Mutating an antibody Fv against 7,8-dihydroneopterin aldolase

Target, 7,8-dihydroneopterin aldolase from Enterobacteriaceae (residues written without a prefix): MDIIFIKELTIMTYVGVYNWEKNRLQKLVLDLEISWNNQLAAISDNVVNCLNYEIITEVVISLVTGKHFSLIETVAENISDQLISQFKIPWILIKVSKPSAIPQASNVGVIIERGKR

Starting Fv (heavy chain H: and light chain L:, each numbered sequentially): VH: DVQLQESGPSLVKPSQTLSLTCSVTGDSITSFWWSWIRKFPGNRLEYMGYVTLFVGNQYNPSLKSRISITRDTSKNQYYLDLNSVTTEDTATYYCANNLPKYWGQGTLVTVSA VL: DIVLTQSPATLSVTPGNSVSLSCRASQSVDYMLHWYQQKSHESPRLLIKYADVRASGIPSRFSGSGSGTDFTLSINSVETEDFGMYFCQQGYNDPYTFGGGTKLEIK

Predicted starting complex, target first:
């Protein structure tokens, strides 16, 4: 199966549990890898049957900015659940990073994986 | 955190429309997956349909001509309308979110003359 | 529609013992198989999503396995609060469908 990827999708949003986080936009950086069978789209030449990274990006941005999450783990879970359910994805890998969370680290985040590649 | 609560009639006459409301707190209904599921006497569960932000509505084909799922974002509510009910529509109706992960308490609807 | 067949229909167990519940699909549902528990007068509760991912807040004695058509829910050291109905549900093809359930009861 082919892999569609989105690297370093950067979204400014509200996230976290602390009071100072309620009033301050923070950067979340998302990396996605999604397996998909492109053969059906290629045979029919029908864009409706093709998994479209533009649509995926729109869904992800809407989810991340649609509410204030306390935990980036919850962000990753919600994205994977929505994308798998909406597009019946065979395999997905999602990394959600919060670069400004720990001053001593360049980046911290979570990675989740669902399905079989 | 996310809570769903069904409301509506407990008794409906055959041939009428069954209308239920799901009130959601702790999340916005503008995101994710919002569905209706029913449990018949005898513990059989049926997934009736759902609405999502981007794709619109998906209905169980066995109900497609009778079912409508709508939402009101200003009230943070979504609705089930099931037309032309029969006694075979007697069930406990649940609203649910996501997989589903979150379920309402369920409301028993009896269809009888 | 994809038919999910759960077996056994009823499973009697002494608390402290372990059990396995089976769910078989009429065609492949890949990994998109979920498990729910429903106790009397309660709403269903998600236990396992995507065949083997434990839902938040679910005790580690619950685990899931399988893919394709054959799936198993395992409960190690059954506790008295575990008695009730267990359902599998596929999220692979519309319409989504549920299994007929397994009743877990005290022996």
């Amino acid at each position: 199966m082919d892999i569609i990827f989105i690297k370093e999708l950067t979204i400014m949003t509200y996230v976290g549990v602390y009071n100072w986080e309620k009033n301050r936009l923070q950067k979340l950086v998302l990396d996605l890898e999604i397996s998909w069978n492109n053969q059906l789209a290629a045979i029919s030449d029908n864009v409706v049957n093709c998994l479209n990274y533009e649509i995926i990006t729109e869904v992800v941005i809407s989810l991340v900015t649609g509410k204030h999450f306390s935990l980036i783990e919850t962000v990753a879970e919600n994205i994977s659940d929505q994308l798998i359910s909406q597009f019946k994805i065979p395999w997905i890998l999602i990394k959600v990073s919060k670069p400004s969370a720990i001053p001593q680290a360049s980046n911290v985040g979570v990675i989740i994986e669902r399905g079989k590649r | 955190d996310v809570q769903l609560q069904e409301s509506g009639p407990s008794l409906v006459k055959p041939s009428q429309t069954l209308s239920l409301t799901c009130s959601v707190t702790g999340d916005s209904i503008t995101s994710f997956w919002w569905s209706w599921i029913r449990k018949f006497p005898g513990n059989r569960l049926e997934y009736m349909g759902y609405v999502t932000l981007f794709v619109g509505n998906q209905y169980n084909p066995s109900l497609k001509s009778r079912i409508s799922i709508t939402r009101d974002t200003s009230k943070n509510q979504y609705y089930l309308d099931l037309n032309s009910v029969t006694t075979e529509d007697t069930a406990t109706y649940y609203c649910a979110n996501n997989l589903p992960k979150y379920w309402g308490q369920g409301t028993l609807v009896t269809v009888s003359a | 529609d994809i038919v999910l067949t759960q077996s056994p229909a009823t499973l009697s167990v002494t608390p402290g013992n372990s059990v396995s519940l089976s769910c078989r699909a009429s065609q492949s549902v890949d990994y998109m198989l979920h498990w729910y528990q429903q106790k009397s007068h309660e709403s269903p509760r998600l236990l396992i999503k995507y065949a083997d991912v434990r839902a938040s807040g679910i005790p580690s004695r619950f685990s899931g396995s399988g893919s394709g058509t054959d799936f198993t829910l395992s409960i190690n050291s059954v506790e008295t609060e575990d008695f009730g109905m267990y359902f599998c549900q596929q999220g692979y093809n519309d319409p989504y469908t549920f299994g007929g359930g397994t009743k877990l009861e005290i022996k």

All structures and binding effects described here were predicted by computation, not measured in a laboratory.

1. The H:W33L/H:V55G variant was predicted to associate with the target about as readily as the starting design, which remained the current lead. In CDR-H1, H:W33 had rested against helical Q82 and S85, and leucine kept only S85. In CDR-H2, glycine gave up the contact of H:V55 with Q86. A new hydrogen bond from the H:S31 backbone to Q82 may have compensated, or the lost packing may have mattered little.

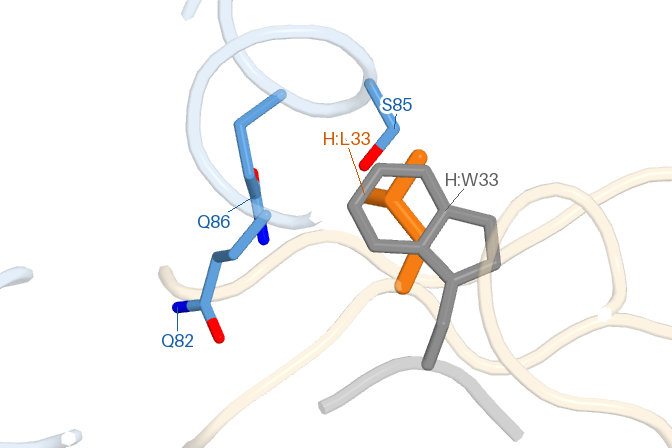
H:W33L near Q82, S85 and Q86, with the old side chain gray, the new one orange and target residues blue. In every panel, a dashed line is a polar contact in that particular model; the text follows the consensus of the predictions, so the two can differ.

2. Consider H:F32S/L:K49H. Relative to the current lead, predicted affinity fell sharply. H:F32 had lain against L63, while the framework residue L:K49 had formed salt bridges with E77 and D81, close to the like-charged R114. The variant could not be placed reliably on the target, so its contacts were unknown. Serine offers little nonpolar surface and histidine is mostly uncharged, so either change could have been responsible.

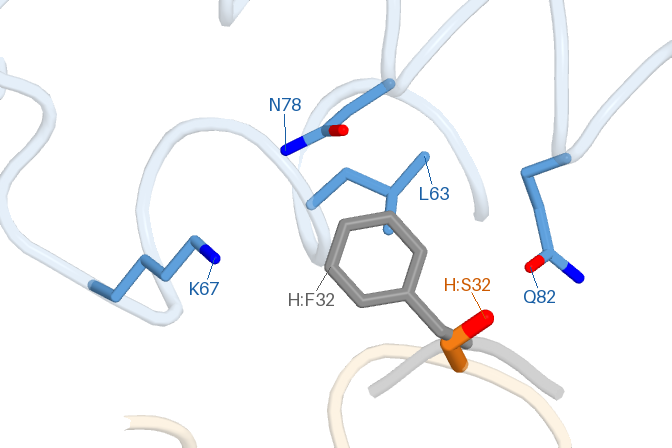
H:F32S near L63, K67, N78 and Q82, with the variant laid onto the earlier design's pose.

3. H:T52N appeared to improve predicted binding, and this variant became the current lead. Threonine at this CDR-H2 position had only grazed Q82, whereas asparagine formed a hydrogen bond with it. An amide can both donate and accept hydrogen bonds, making it a natural partner for glutamine, and its slightly longer reach plausibly helped in this design.

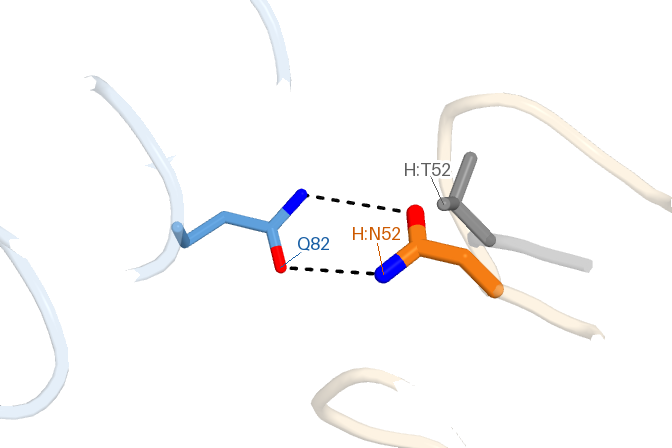
H:T52N beside Q82.

4. With L:Y31H/L:G91R in place, the binder was predicted to bind far less readily than the current lead, and the model gave no dependable pose. L:Y31 in CDR-L1 had nestled among I84, P90, R114 and G115 and hydrogen-bonded to the I89 backbone. In CDR-L3, the backbone of L:G91 had bonded to K88. Histidine may have been too small to replace tyrosine, and arginine may have crowded or repelled K88, but the effects could not be separated.

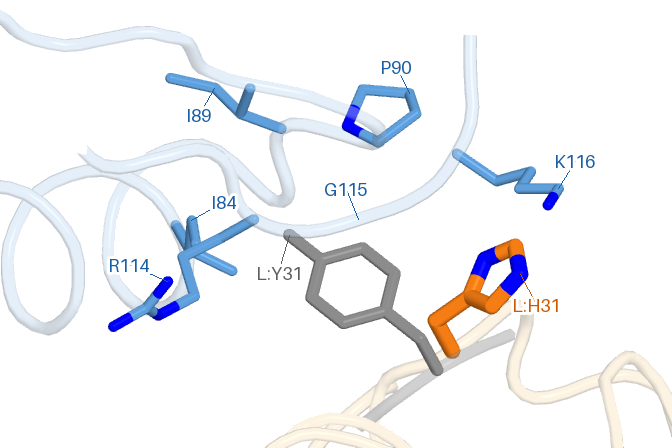
L:Y31H amid I84, I89, P90, R114, G115 and K116.

5. There was reason to expect that H:S28T/L:N93Y made binding stronger, and both mutations were carried into the current lead. H:S28 in CDR-H1 had no lasting contact with the target, and threonine merely brushed G66. Position L:93 in CDR-L3 made no consistent contact as either asparagine or tyrosine. The contacts did not explain the gain.

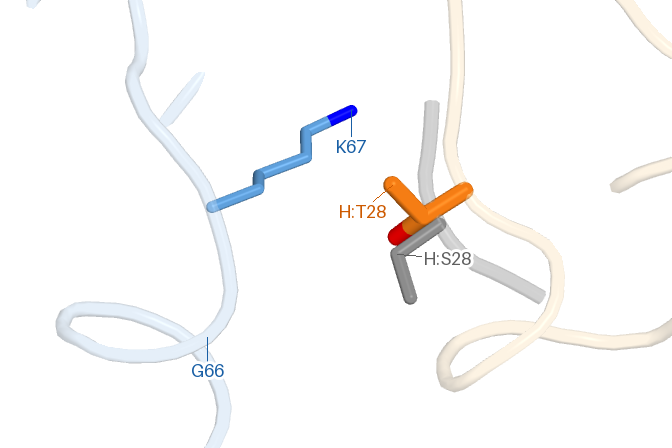
H:S28T near G66 and K67.

6. The H:D27R/H:F32M variant was predicted to associate far less readily than the current lead. H:D27 in CDR-H1 had formed a salt bridge with K67 in a target loop. Arginine put a positive charge beside that lysine, although it did hydrogen-bond to N78. H:F32, which lay against N78 in this lead, gave way to a methionine touching Q82, and the bond between H:N52 and Q82 disappeared. Charge repulsion was a plausible cause, though the methionine could have contributed.

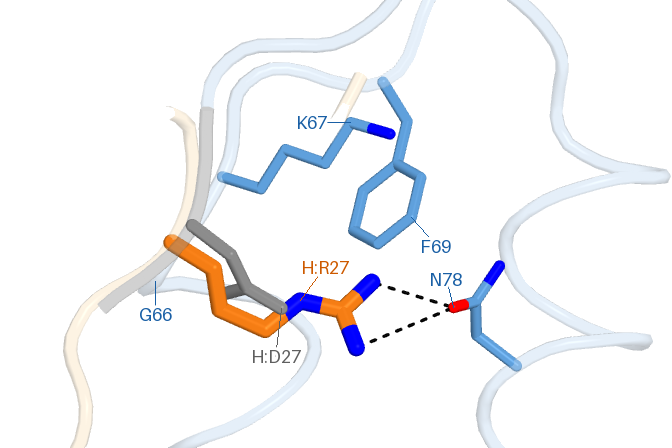
H:D27R near G66, K67, F69 and N78, with the old binder laid onto the new pose.

7. Consider L:K49H alone. Predicted affinity was essentially level with that of the current lead, so lysine stayed. Histidine lost the salt bridges to E77 and D81 and only skimmed E77 and R114, but H:K101 took over the pairing with both acids, perhaps covering the loss. The salt bridge from H:D27 to K67 also lapsed without apparent cost. In hindsight, this pointed to H:F32S as the likelier problem in variant 2, although the lead had since changed.

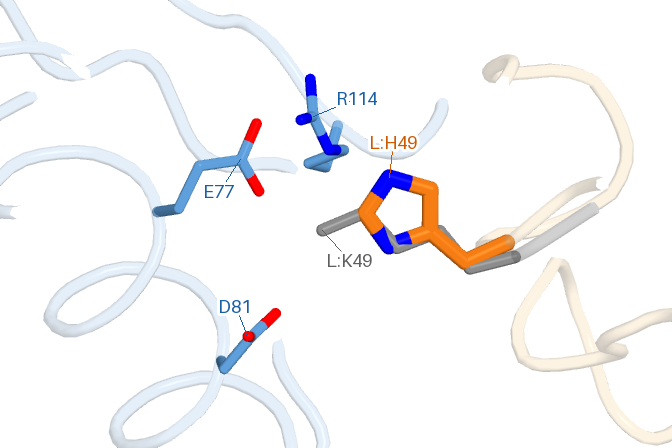
L:K49H near E77, D81 and R114.

8. L:Y50W/L:A51E appeared to improve binding in the predictions, giving a new current lead. Tryptophan in CDR-L2 preserved the tyrosine's hydrogen bond to D81 and its packing against D81 and I84, while exchanging R114 for S85. L:A51 had made no persistent contact, but glutamate reached K116 to form a salt bridge. In CDR-H3, H:N98 gained hydrogen bonds to the D81 backbone and S85, and H:L99 settled against D81. A broader ring on the helix and a complementary charge could each have helped. The gain came even though H:N52 lost its bond to Q82.

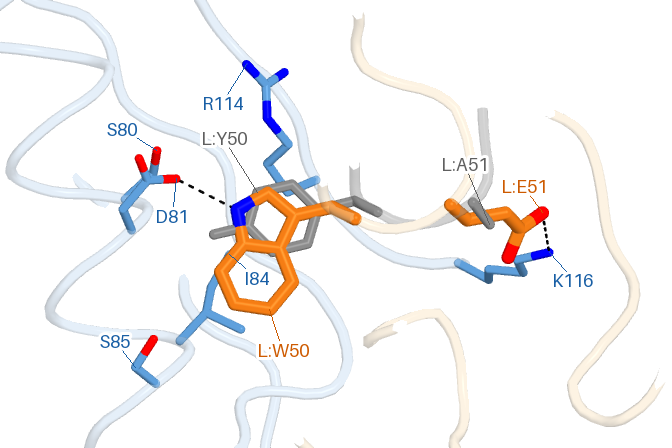
L:Y50W/L:A51E with S80, D81, I84, S85, R114 and K116.

9. Carrying H:F32L, the binder was predicted to bind much as before, and the current lead was kept. Phenylalanine had returned to L63 in this lead, and leucine packed against the same residue. An aromatic ring therefore seemed unnecessary for this hydrophobic contact. That did not mean any nonpolar residue would serve, since methionine had been tried only alongside H:D27R.

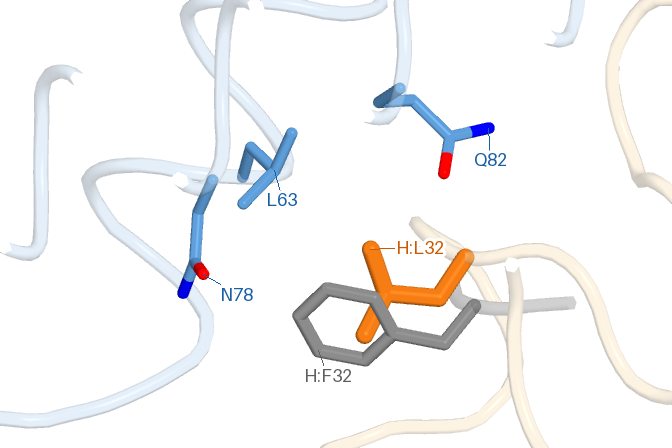
H:F32L near L63, N78 and Q82.

10. There was reason to expect that H:N98Q/L:W50I made binding much weaker than in the current lead. Glutamine, one methylene longer than asparagine, lay against D81 and Q82 but lost the hydrogen bonds to the D81 backbone and S85. Isoleucine touched I84 and R114, but its side chain could not hydrogen-bond to D81 as tryptophan had. H:L99 also left D81. Both mutations eroded contacts with the same stretch of helix, which probably accounted for their joint cost.

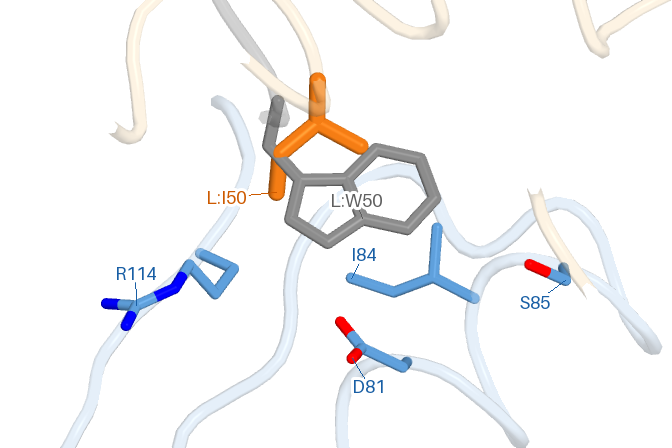
L:W50I near D81, I84, S85 and R114.

11. The L:G91T/L:Y92D variant was predicted to associate less readily than the current lead. Threonine retained the backbone hydrogen bond to K88. L:Y92 had packed along that lysine, whereas aspartate scarcely reached it and formed no salt bridge despite its opposite charge. Much of a lysine side chain is nonpolar and may be better served by a ring. Threonine could also have shifted the fit, however, and H:N98 and H:L99 lost their hold on the helix around D81.

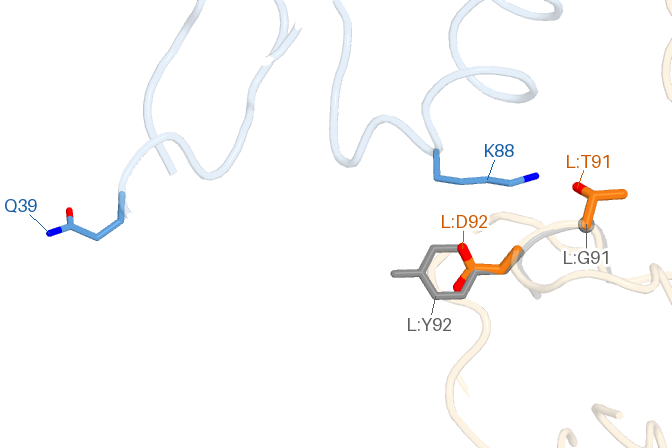
L:G91T/L:Y92D near Q39 and K88.

12. Consider H:L99Y/L:D30E. Predicted affinity was lower than that of the current lead. Tyrosine kept the leucine's packing against D81 and added a hydrogen bond to it, but neighboring H:N98 lost its bonds to the D81 backbone and S85, and L:K49 no longer packed against D81. In CDR-L1, glutamate lost the faint contact of L:D30 with P90. The larger residue at H:99 may have disturbed its neighbors, though neither mutation was tested alone.

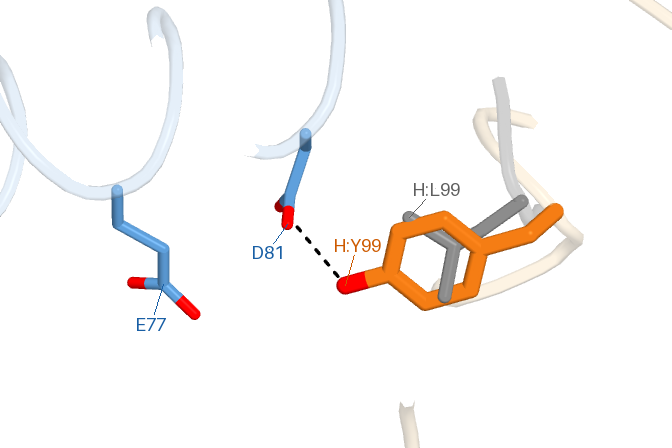
H:L99Y near E77 and D81.

13. H:F54N/H:L99R appeared to impair predicted binding relative to the current lead. H:F54 in CDR-H2 had covered helical E58 and V59, while the smaller, polar asparagine made only glancing contact with V59 and Q86. Arginine packed against D81 and added a salt bridge, yet H:N98 again lost its hydrogen bonds. The missing ring, the longer residue at H:99, or both may have outweighed the new charge pair.

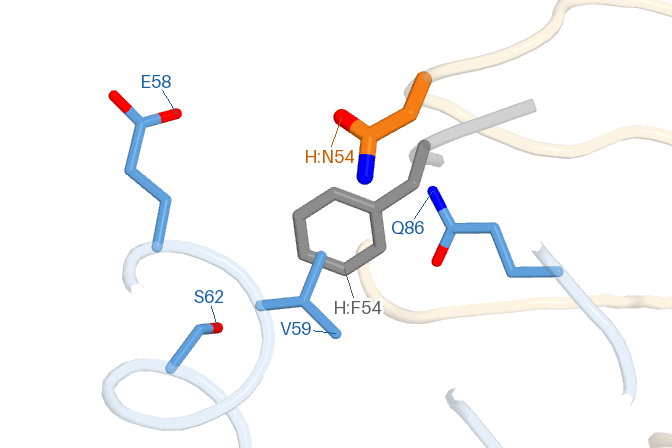
H:F54N near E58, V59, S62 and Q86.

14. With L:D30S, the binder was predicted to bind about as readily as the current lead, which was retained. Aspartate had only just reached P90, and serine made no regular contact. Removing the charge had no evident cost, suggesting that this position was peripheral and that H:L99Y was the likelier burden in variant 12.

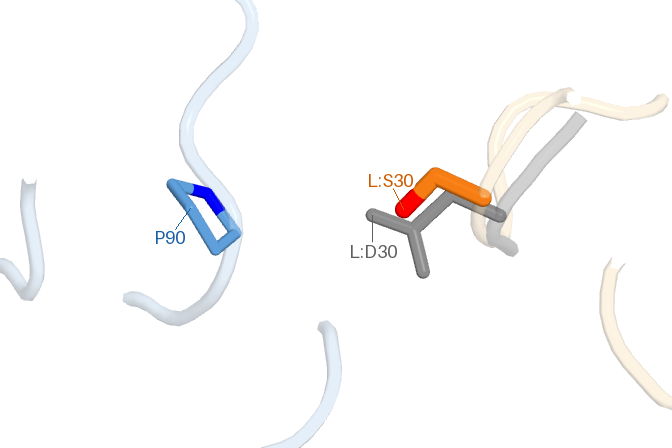
L:D30S near P90.

15. There was reason to expect that H:V55L made binding neither stronger nor weaker, so the current lead stood. Leucine rested against Q86 just as valine had, and H:F32 picked up a contact with Q82. Together with the glycine in variant 1, this suggested that side-chain size mattered little here.

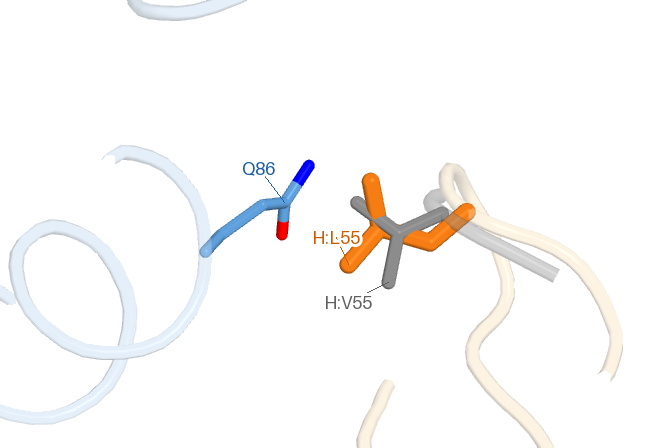
H:V55L beside Q86.

16. The H:N52D variant was predicted to associate about as readily as the current lead and was not adopted. By this stage asparagine lay only at the fringe of Q82 and Q86. Aspartate restored a hydrogen bond to Q82 without a net gain, perhaps because a charged group is costlier to strip of water. That bond alone was evidently no guarantee of improvement.

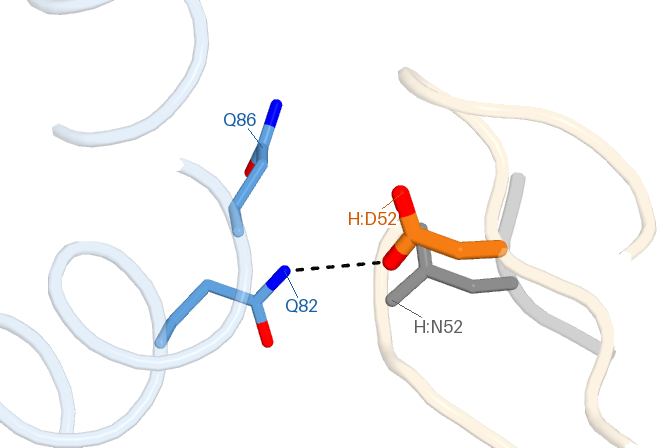
H:N52D near Q82 and Q86.

17. Consider L:Y31E/L:Y92T. Predicted affinity dropped far below that of the current lead, and no trustworthy pose emerged. The mutations removed both the ring that had spanned I84, P90, R114 and G115 while bonding to the I89 backbone, and the ring alongside K88. As in variant 4, replacing L:Y31 coincided with loss of a defined pose. This suggested an anchoring role, although both variants also changed CDR-L3.

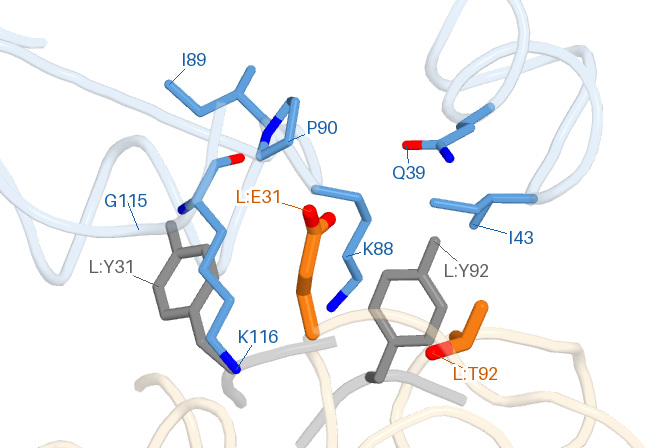
L:Y31E/L:Y92T with K88, I89, P90, G115 and K116 among the target residues shown.

18. H:W33L appeared to have little effect on predicted binding, and the current lead was unchanged. Leucine took the tryptophan's place against S85, consistent with variant 1. New packing arose from H:F32 to Q82, H:N52 to Q86 and H:V55 to F87, while H:N98 lost its hydrogen bonds to the D81 backbone and S85. Those bonds could apparently be traded away, so their loss need not have explained the earlier declines.

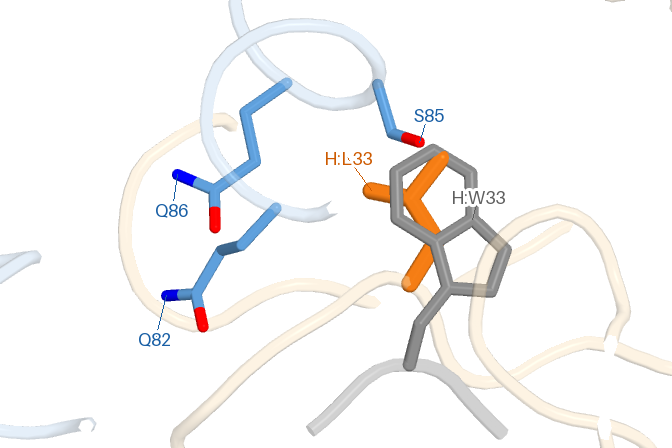
H:W33L near Q82, S85 and Q86.

The best design overall was variant 8, carrying H:S28T/H:T52N/L:Y50W/L:A51E/L:N93Y. It was predicted to bind far better than the starting Fv, with a confidently modelled interface.

Final sequence: VH: DVQLQESGPSLVKPSQTLSLTCSVTGDTITSFWWSWIRKFPGNRLEYMGYVNLFVGNQYNPSLKSRISITRDTSKNQYYLDLNSVTTEDTATYYCANNLPKYWGQGTLVTVSA VL: DIVLTQSPATLSVTPGNSVSLSCRASQSVDYMLHWYQQKSHESPRLLIKWEDVRASGIPSRFSGSGSGTDFTLSINSVETEDFGMYFCQQGYYDPYTFGGGTKLEIK

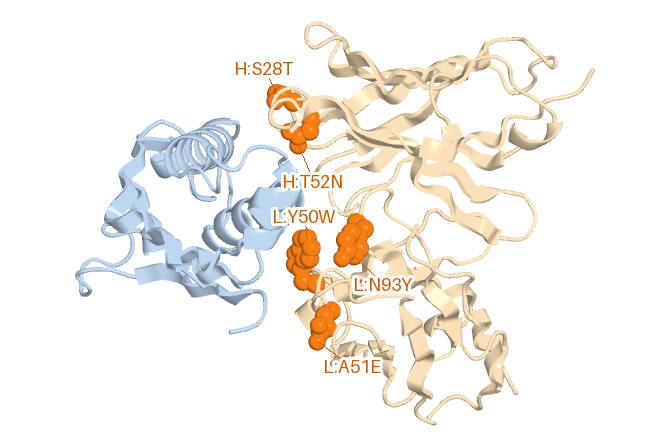
The whole final complex, with the target pale blue, the binder pale orange and the side chains that differ from the start as orange spheres.

Taken together, the predictions favored a binder that covered the helix bearing D81, I84 and S85 and the loops around K88, P90 and K116. They favored tyrosine at L:31, lying among I84, P90, R114 and G115 and bonding to the I89 backbone, and an aromatic hydrogen-bond donor at L:50 facing D81. Tryptophan there did best, paired with a glutamate at L:51 that reached K116. Around K88, the preferred combination was glycine at L:91 and tyrosine at L:92, supported by L:M32 and L:Y96. The acids E77 and D81 drew a lysine, supplied by either L:K49 or H:K101.

On the heavy chain, the predictions favored phenylalanine or leucine at H:32 against L63, phenylalanine at H:54 over E58 and V59, and asparagine at H:98 with leucine at H:99 beside D81. Asparagine or aspartate suited H:52 near Q82, while H:33, H:55 and L:30 tolerated the substitutions seen in neutral variants. H:T28 and L:Y93 helped as a pair for reasons that remained unclear.

The predictions argued against replacing the rings at L:31, L:50, L:92, H:32 and H:54 with small or polar residues, placing arginine near K67 or K88, and enlarging H:98 or H:99, even when this added a bond to D81. These cautions rested on paired mutations, so they marked risks rather than the proven cost of any single change.